An arginine stood on one helix of the binding site, bringing a positive charge to a surface that also included a stretch of methionines, phenylalanines and leucines. The target was a putative ribosomal RNA large subunit methyltransferase H from Archaea, and the starting design was an 85-residue minibinder.

Target sequence: MIKIVAVGKNNPALKDYEIDLIRRIKRFSRFELIELKEDKSRTPAQIIEKEAIKILDRIKDGDKVYVLDILGKSMDSVAFSEMFKEVADITFVIGGAYGLSESVKKRADKLISFSLMTFNHQLARIMLLEQVYRGFSIINGRKYHK

Starting binder: SEKEMVPAVLAFEADVADAYANGRLDEILSPDEQRRMNEIAQRVVETGGISDEDRDVFERFYRKFKAYYRRRGEPFPDLLDVVRQ

A model of the two together, with the target as the first chain:
Amino acid sequence: MIKIVAVGKNNPALKDYEIDLIRRIKRFSRFELIELKEDKSRTPAQIIEKEAIKILDRIKDGDKVYVLDILGKSMDSVAFSEMFKEVADITFVIGGAYGLSESVKKRADKLISFSLMTFNHQLARIMLLEQVYRGFSIINGRKYHK
Amino acid sequence: SEKEMVPAVLAFEADVADAYANGRLDEILSPDEQRRMNEIAQRVVETGGISDEDRDVFERFYRKFKAYYRRRGEPFPDLLDVVRQ
């Protein structure tokens, strides 16, 4: 079971691409995308805190939780494939526009990254979906073509 | 087709991320080129489209990846096959 808890909505222009990636992932694994509404409080600190409450409410104490963070460990598609061989159930977390609270990062079993550069949360979601798909494709002995 | 260019850019950004994570990216793109490619991908996500200027730059970076993988005897798809033009 792969679960993604993401704050915010995708750009409508990316909807078909995102749906296609999810469909491809579902050929290999049970999959759920939980889309949480962005908070509209007055300050970034209030937004981050309230979003953290919603995120943590979707996570059980025993869940394996991997959080996307710029300071996380770099992982390529091969690393994803090795991870999926070892861990059957993973919850990925992607923050909103203002990032993630320290409480969410402390809950994480692992912080992961795709780049040294900051991605916006919509790009981060697309990159995560792509890497999850590529990781499963590698496990199943498929030659990845673009 | 321009409908397929956005998916091609986003799939390519995942190739850039892979190259970064496995230590190859600096052999393919300069630091300035890496930054510019990331900016193109962010604009694509934000706007749902790609300007002619960004497309030309993306295609140049794509060709650099293709050449790198060819020199190493590793597969990398032709852009035309990806965008079906």
């Amino acid at each position: 079971m792969i679960k993604i808890v993401a704050v915010g909505k995708n750009n409508p222009a990316l909807k078909d691409y995102e749906i296609d990636l999810i469909r491809r992932i579902k050929r290999f694994s049970r999959f759920e995308l939980i889309e949480l509404k962005e908070d509209k409080s007055r300050t970034p600190a209030q937004i981050i805190e309230k979003e953290a409450i919603k995120i943590l409410d979707r996570i059980k104490d025993g869940d394996k939780v991997y959080v996307l963070d710029i300071l996380g460990k770099s992982m390529d598609s091969v690393a994803f494939s090795e991870m999926f061989k070892e861990v059957a159930d993973i919850t990925f977390v992607i923050g909103g526009a203002y990032g993630l609270s320290e409480s969410v990062k402390k809950r994480a079993d692992k912080l992961i990254s795709f780049s040294l550069m900051t991605f916006n949360h919509q790009l981060a979601r697309i990159m995560l979906l792509e890497q999850v798909y590529r990781g499963f494709s590698i496990i199943n002995g498929r030659k990845y073509h673009k | 087709s321009e409908k397929e260019m956005v998916p091609a850019v986003l799939a390519f950004e995942a190739d850039v991320a892979d190259a970064y994570a496995n230590g190859r990216l600096d052999e393919i793109l300069s630091p300035d080129e890496q930054r510019r490619m990331n900016e193109i991908a962010q604009r694509v996500v934000e706007t749902g489209g790609i300007s002619d200027e960004d497309r030309d730059v993306f295609e140049r970076f794509y060709r650099k990846f293709k050449a790198y993988y060819r020199r190493r005897g590793e597969p990398f798809p032709d852009l035309l096959d990806v965008v079906r033009q």

The arginine was the target's R134. The binder's first helix lay beside it, while its third helix met the target's loop around M117 and the neighbouring L123. All structures and outcomes here were model predictions, and none was tested experimentally. Every mutation was made in the binder, on the running best at the time.

## Candidate 1: Y20K and P77Y

Binder Y20 rested against the target's F114, S115 and L116, while P77, in a loop, grazed target K146. Together, Y20K and P77Y appeared detrimental to predicted binding and were dropped. K20 reached only S115, Y77 found no stable partner, and binder D18 lost its salt bridge to R134. Reduced hydrophobic contact may have contributed, but the two effects could not be separated.

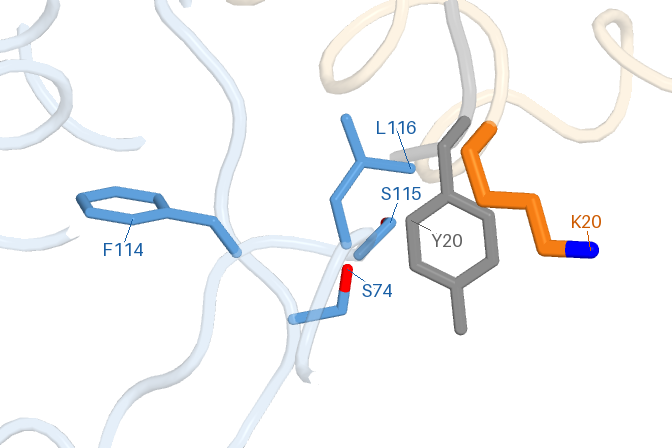
Y20K near target S74, F114, S115 and L116, with the old side chain in gray, the new one in orange and target residues in blue. Here and below, any dashes link polar atoms that lie close in one sampled model; the text counts only contacts that most of the models share.

## Candidate 2: A17I

Binder A17, on the first helix, touched only target F114. Under A17I, predicted affinity went up, and this became the running best. Isoleucine reached the target's F119 and M127 as well as F114, and binder L10 also met M127. The larger nonpolar side chain probably filled a hydrophobic hollow that alanine's methyl group had left partly empty.

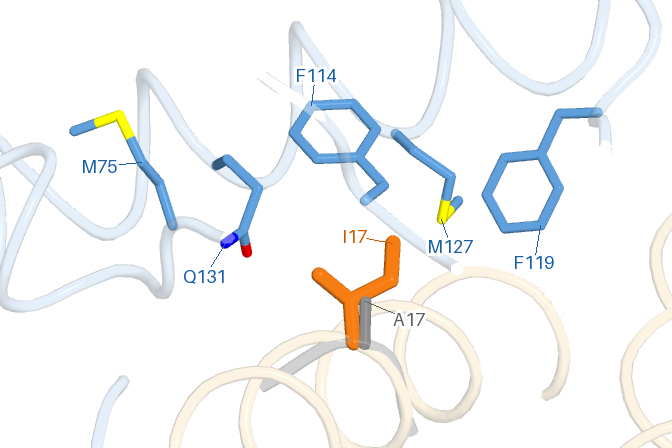
A17I among target M75, F114, F119, M127 and Q131.

## Candidate 3: I17T and A41L

Binder I17 sat against the target's F114, F119 and M127, and A41, on the third helix, against target L123. Predicted binding by the I17T/A41L variant trailed far behind that of the running best. T17 kept only F114, and L41 merely brushed target M117 and L123. Threonine may have been too small and polar for the hollow, or leucine too bulky for a close approach.

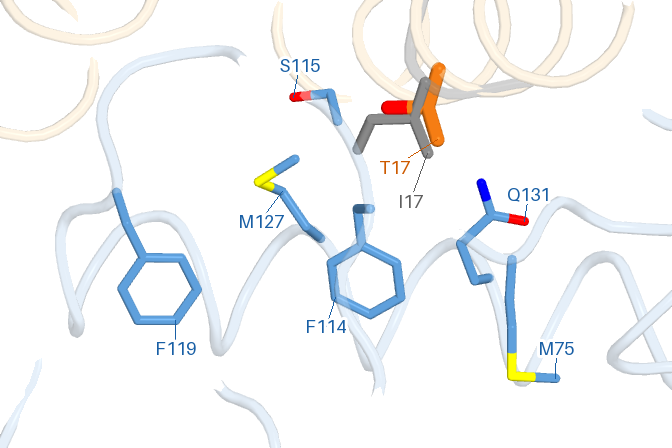
I17T among target M75, F114, S115, F119, M127 and Q131.

## Candidate 4: F76E

Binder F76 lay in a loop and had no lasting contact with the target. Once F76E was in the sequence, computed affinity was essentially unchanged, and the mutation was not kept. Glutamate found no steady partner either, which probably explained why so drastic a change in chemistry mattered so little.

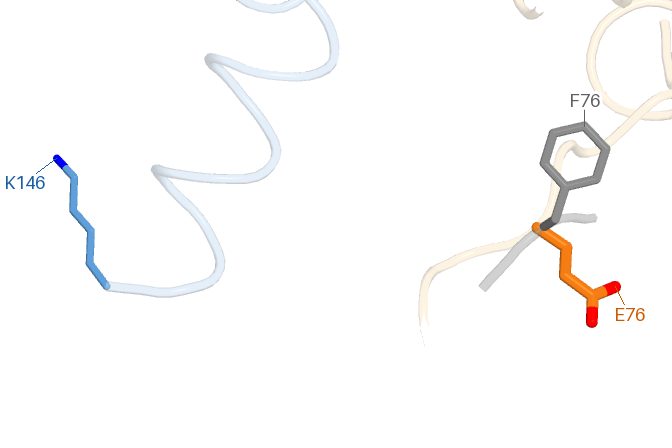
F76E near target K146.

## Candidate 5: A11V and V45I

Binder A11 hydrogen-bonded through its backbone to target R134. V45 did likewise to target N11, and nestled against the target's L14, Q122 and L123. The A11V/V45I variant was expected to bind far less tightly than the running best. Both backbone bonds disappeared, with V11 now against target Y17 and I45 against target N120. The shifted contacts suggested that added bulk at one or both positions had displaced the binder.

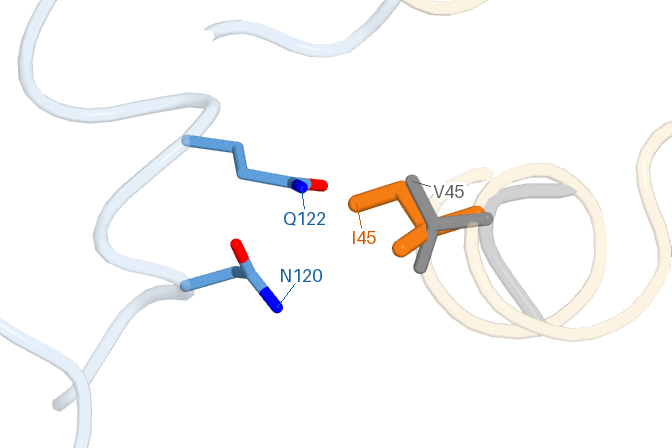
V45I near target N120 and Q122, with the old binder laid onto the new pose.

## Candidate 6: L10F and E13D

Binder L10 lay against the target's Y17, I126 and M127, and E13 also touched M127. With L10F and E13D, affinity was seemingly far lower than that of the running best, as computed. No reliable pose emerged, so contacts offered no explanation. Phenylalanine might have crowded the surface, and aspartate is both shorter than glutamate and less suited to a helix.

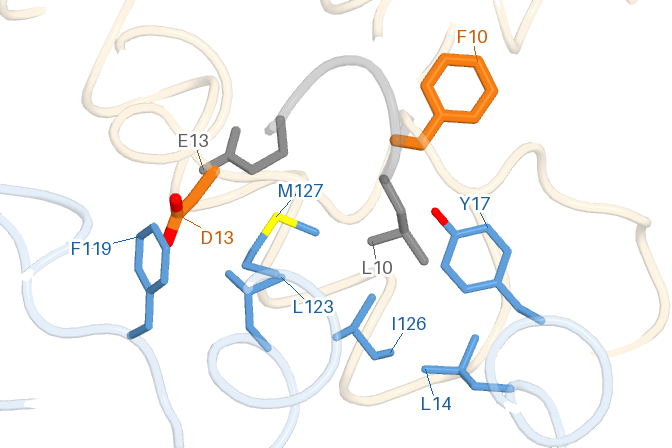
L10F and E13D near target L14, Y17, F119, L123, I126 and M127, with the variant laid onto the earlier design's pose.

## Candidate 7: Y20I

In the running best, binder Y20 covered the target's S74, F114, S115 and L116. Y20I appeared detrimental to modelled binding and was discarded. Isoleucine only skimmed target S115 and M117, and the neighbouring binder A21 lost target S74 and M75. Hydrophobicity alone was evidently insufficient, and the branched side chain probably fitted these loops less well than the flat ring.

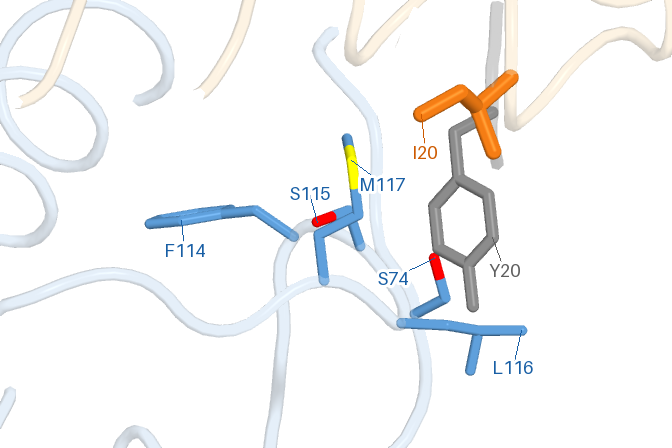
Y20I near target S74, F114, S115, L116 and M117.

## Candidate 8: Y20M and G48K

Binder Y20 spanned the same four target residues, while G48, in a loop, lightly touched the target's N11, A13 and L14. Under Y20M and G48K, predicted affinity went down sharply. The complex could not be modelled with confidence, leaving the cause open. Glycine permits close approaches and unusual backbone angles, so its loss may have mattered as well as the tyrosine's.

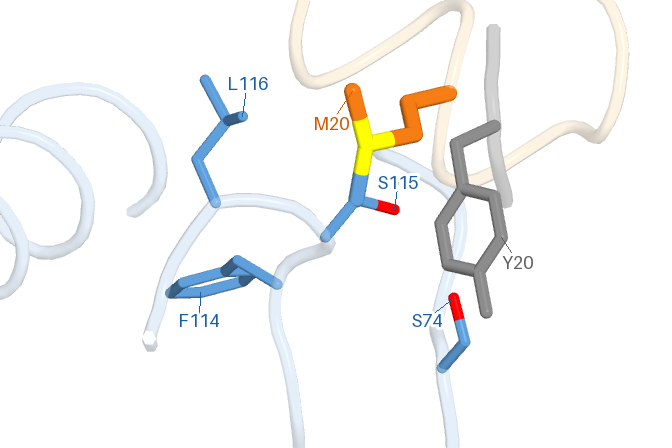
Y20M near target S74, F114, S115 and L116.

## Candidate 9: P7L and A21K

Binder P7 touched target Y17, and A21 fitted against the target's S74, M75 and D76. Computed binding by the P7L/A21K variant fell well short of that of the running best. L7 still met Y17, and K21 gained a hydrogen bond to target Q131, but binder L10 lost target I126 and M127. A long lysine in alanine's place may have shifted the helix, although removing the proline could also have done so.

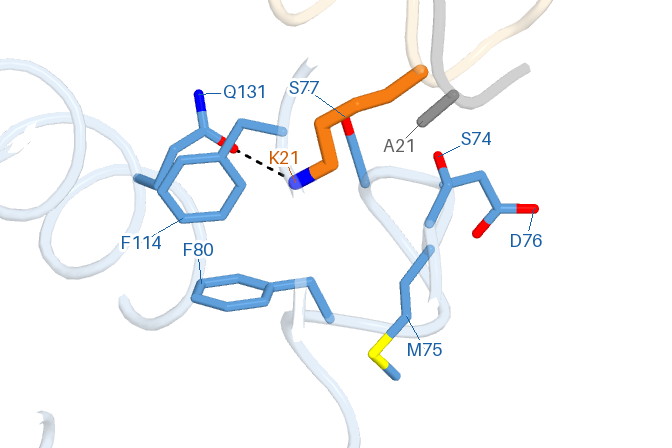
A21K among target S74, M75, D76, S77, F80, F114 and Q131.

## Candidate 10: E13Y and I17V

Binder E13 and I17 shared target M127, with I17 also touching F114 and F119. With E13Y and I17V in the sequence, predicted affinity was about the same, and neither was carried forward. V17 retained F114 and M127 but lost F119, while Y13 reached target L123 as well as M127. The tyrosine's extra contact may have offset the smaller valine, or both changes may simply have been tolerated.

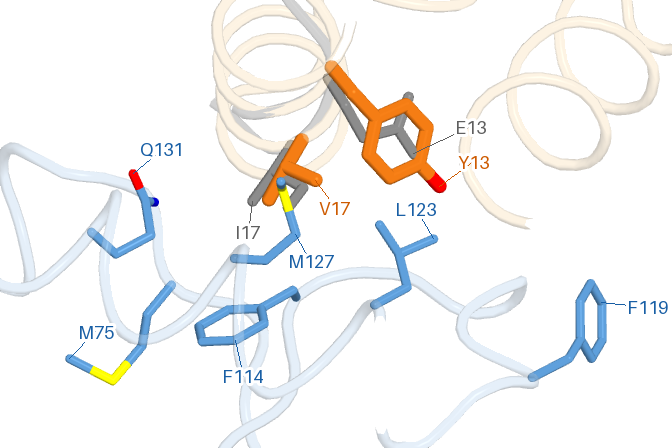
I17V and E13Y among target M75, F114, F119, L123, M127 and Q131.

## Candidate 11: I17M and Q42K

Binder I17 occupied the hydrophobic hollow, while Q42 hydrogen-bonded to the backbone of target N120 and leaned on N120 and L123. The I17M/Q42K variant was predicted to bind less tightly than the running best. M17 traded target F119 for L116, and K42 lost the hydrogen bond, only grazing target T118 and L123. Either methionine's different shape or the missing amide at position 42 could have been responsible.

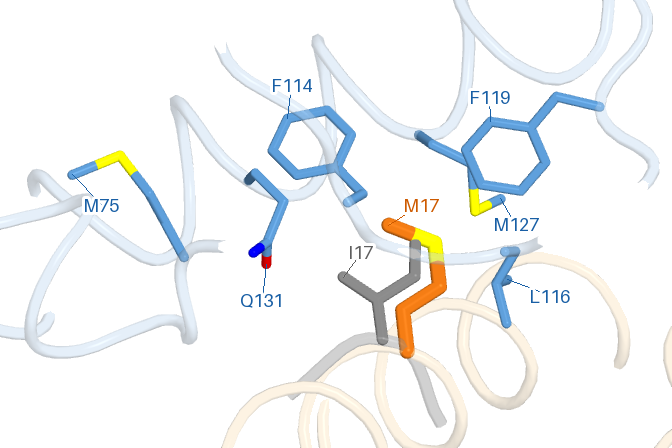
I17M among target M75, F114, L116, F119, M127 and Q131.

## Candidate 12: D18H and G48Y

Binder D18 touched target D76, hydrogen-bonded to S77 and Q131, and formed a salt bridge with R134. G48 lay just within reach of target N11, A13 and L14. Modelled affinity of the D18H/G48Y variant was seemingly much lower than that of the running best, and its pose was unreliable. Histidine may not have fitted the polar network, but this was also the second pose lost in a variant replacing G48.

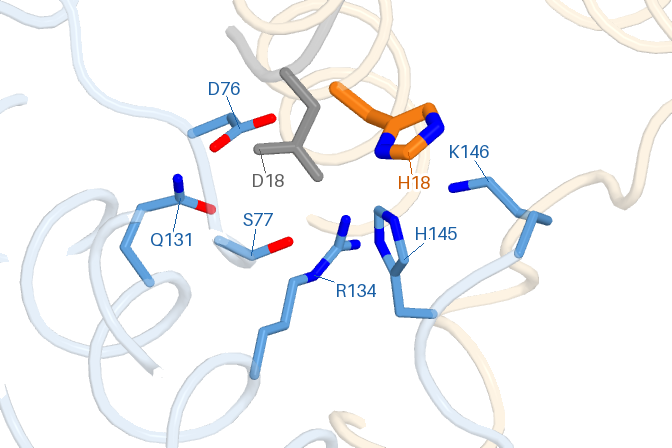
D18H near target D76, S77, Q131, R134, H145 and K146, with the variant laid onto the earlier design's pose.

## Candidate 13: Y20N and Q42N

Binder Y20 lay across target S74 and F114 to L116, and Q42 bonded to the backbone of target N120. Y20N with Q42N appeared inconsequential for predicted binding and was not kept. N20 made only faint contact with F114 and S115, whereas N42 hydrogen-bonded to the backbones of target T118 and N120 and to the N120 side chain. Those bonds might have compensated for the missing ring, or asparagine might itself have been acceptable at position 20.

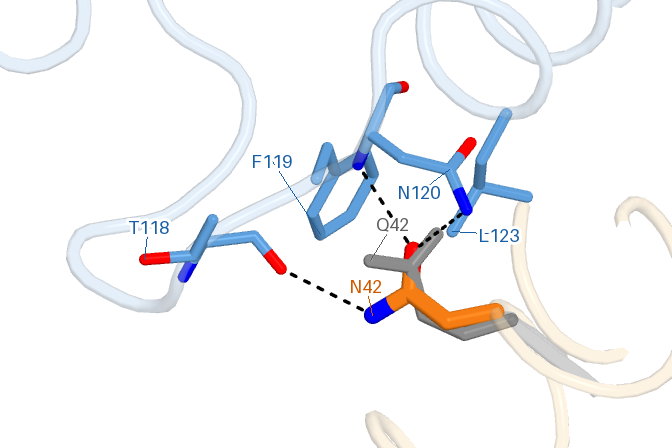
Q42N near target T118, F119, N120 and L123.

## Candidate 14: E13Q and N22Q

Binder E13 rested on target M127, and N22 hydrogen-bonded to target D76. Under E13Q and N22Q, computed affinity went up, and both entered the new running best. Q13 stayed on M127, Q22 added packing against D76 while keeping its bond, and binder D15 gained a hydrogen bond to target H145. A neutral side chain may have suited the methionine better, and a longer amide may have reached D76 more comfortably, but neither was tried alone.

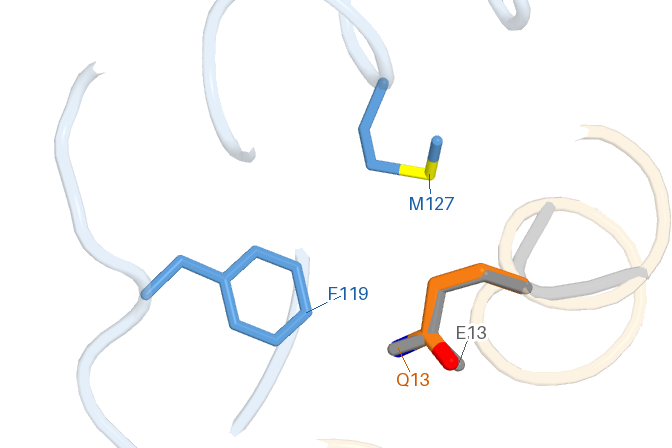
E13Q near target F119 and M127.

## Candidate 15: D18N

Binder D18 now touched target D76 and hydrogen-bonded to S77 and Q131, with no salt bridge to R134 evident. Predicted binding by the D18N variant resembled that of the running best, so aspartate stayed. Asparagine preserved those contacts, although binder D15 and P77 lost target H145. Size and hydrogen bonding therefore seemed to matter more than charge here.

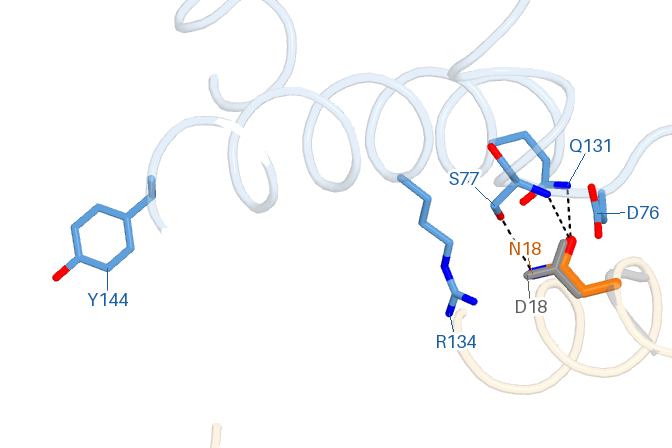
D18N near target D76, S77, Q131, R134 and Y144.

## Candidate 16: N38T

Binder N38, on the third helix, lay against target M117. Once N38T was introduced, modelled affinity was about level, and the mutation was set aside. Threonine touched target F119 as well as M117. Its methyl group plausibly suited these nonpolar neighbours, but the extra contact brought no clear benefit.

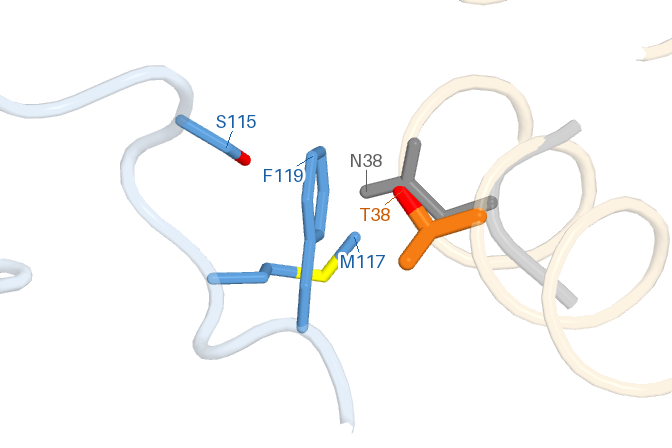
N38T near target S115, M117 and F119.

## Candidate 17: Q42N

Binder Q42 bonded to the backbone of target N120 and touched L123. The Q42N variant was expected to bind about as well as the running best, which was retained. N42 again formed several hydrogen bonds with target T118 and N120, but no longer packed against L123. Either amide seemed adequate, which weakened the idea that Q42N had compensated for Y20N in candidate 13.

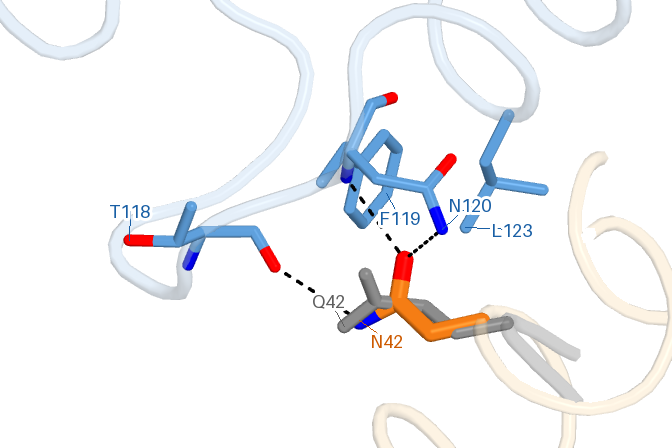
Q42N near target T118, F119, N120 and L123.

## Candidate 18: Y20F and E46R

Binder Y20 covered target S74, F114, S115 and L116, while E46 bonded through its backbone to target N11 and also hydrogen-bonded to N120. The Y20F/E46R variant's predicted affinity was seemingly lower than that of the running best. F20 kept all four neighbours, whereas R46 kept only the N11 bond, and binder D15 lost target H145. This hinted at the charge reversal, though a role for tyrosine's hydroxyl was not excluded.

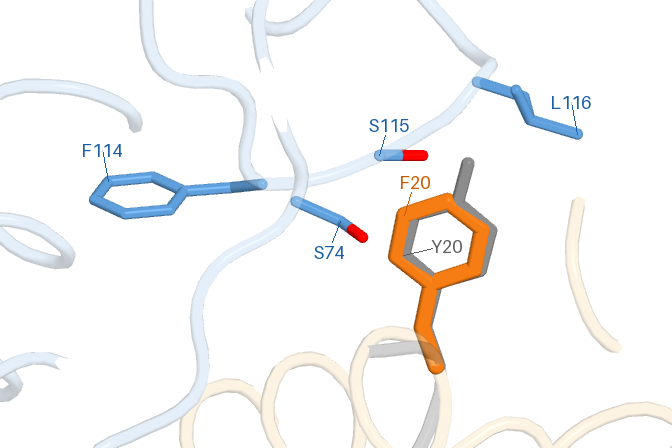
Y20F near target S74, F114, S115 and L116.

## The final design

Candidate 14 was the overall best, carrying E13Q, A17I and N22Q. Its interface was modelled with confidence, and its predicted binding was far better than that of the starting design.

Final binder: SEKEMVPAVLAFQADVIDAYAQGRLDEILSPDEQRRMNEIAQRVVETGGISDEDRDVFERFYRKFKAYYRRRGEPFPDLLDVVRQ

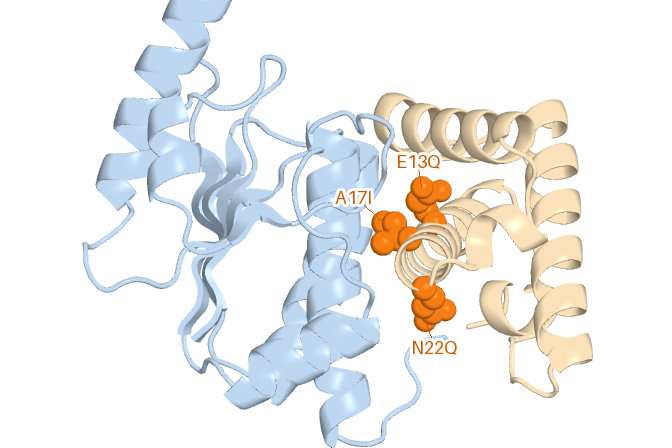
The final complex, with the target in pale blue, the binder in pale orange and side chains that differ from the start as orange spheres.

## What the target wanted

The predictions favored a branched hydrophobic side chain at binder position 17, best represented by isoleucine against the target's F114, F119 and M127. Binder L10 and V45 covered further nonpolar surface around target I126 and L123. Tyrosine at position 20 was preferred to isoleucine, although a variant with asparagine held level.

On the polar side, the predictions favored a compact hydrogen-bonding residue, aspartate or asparagine, at binder position 18 for target S77 and Q131, and an amide at 42 for the loop around target N120. Glutamines at 13 and 22 helped as a pair. Binder D15 paired with target R134, and E46 bonded to target N11 and N120.

The predictions argued against enlarging binder L10, A11, A21, A41, V45 or G48, and against lysine at 42 or arginine at 46. Each of these changes came with a second mutation, so they were cautions rather than isolated effects.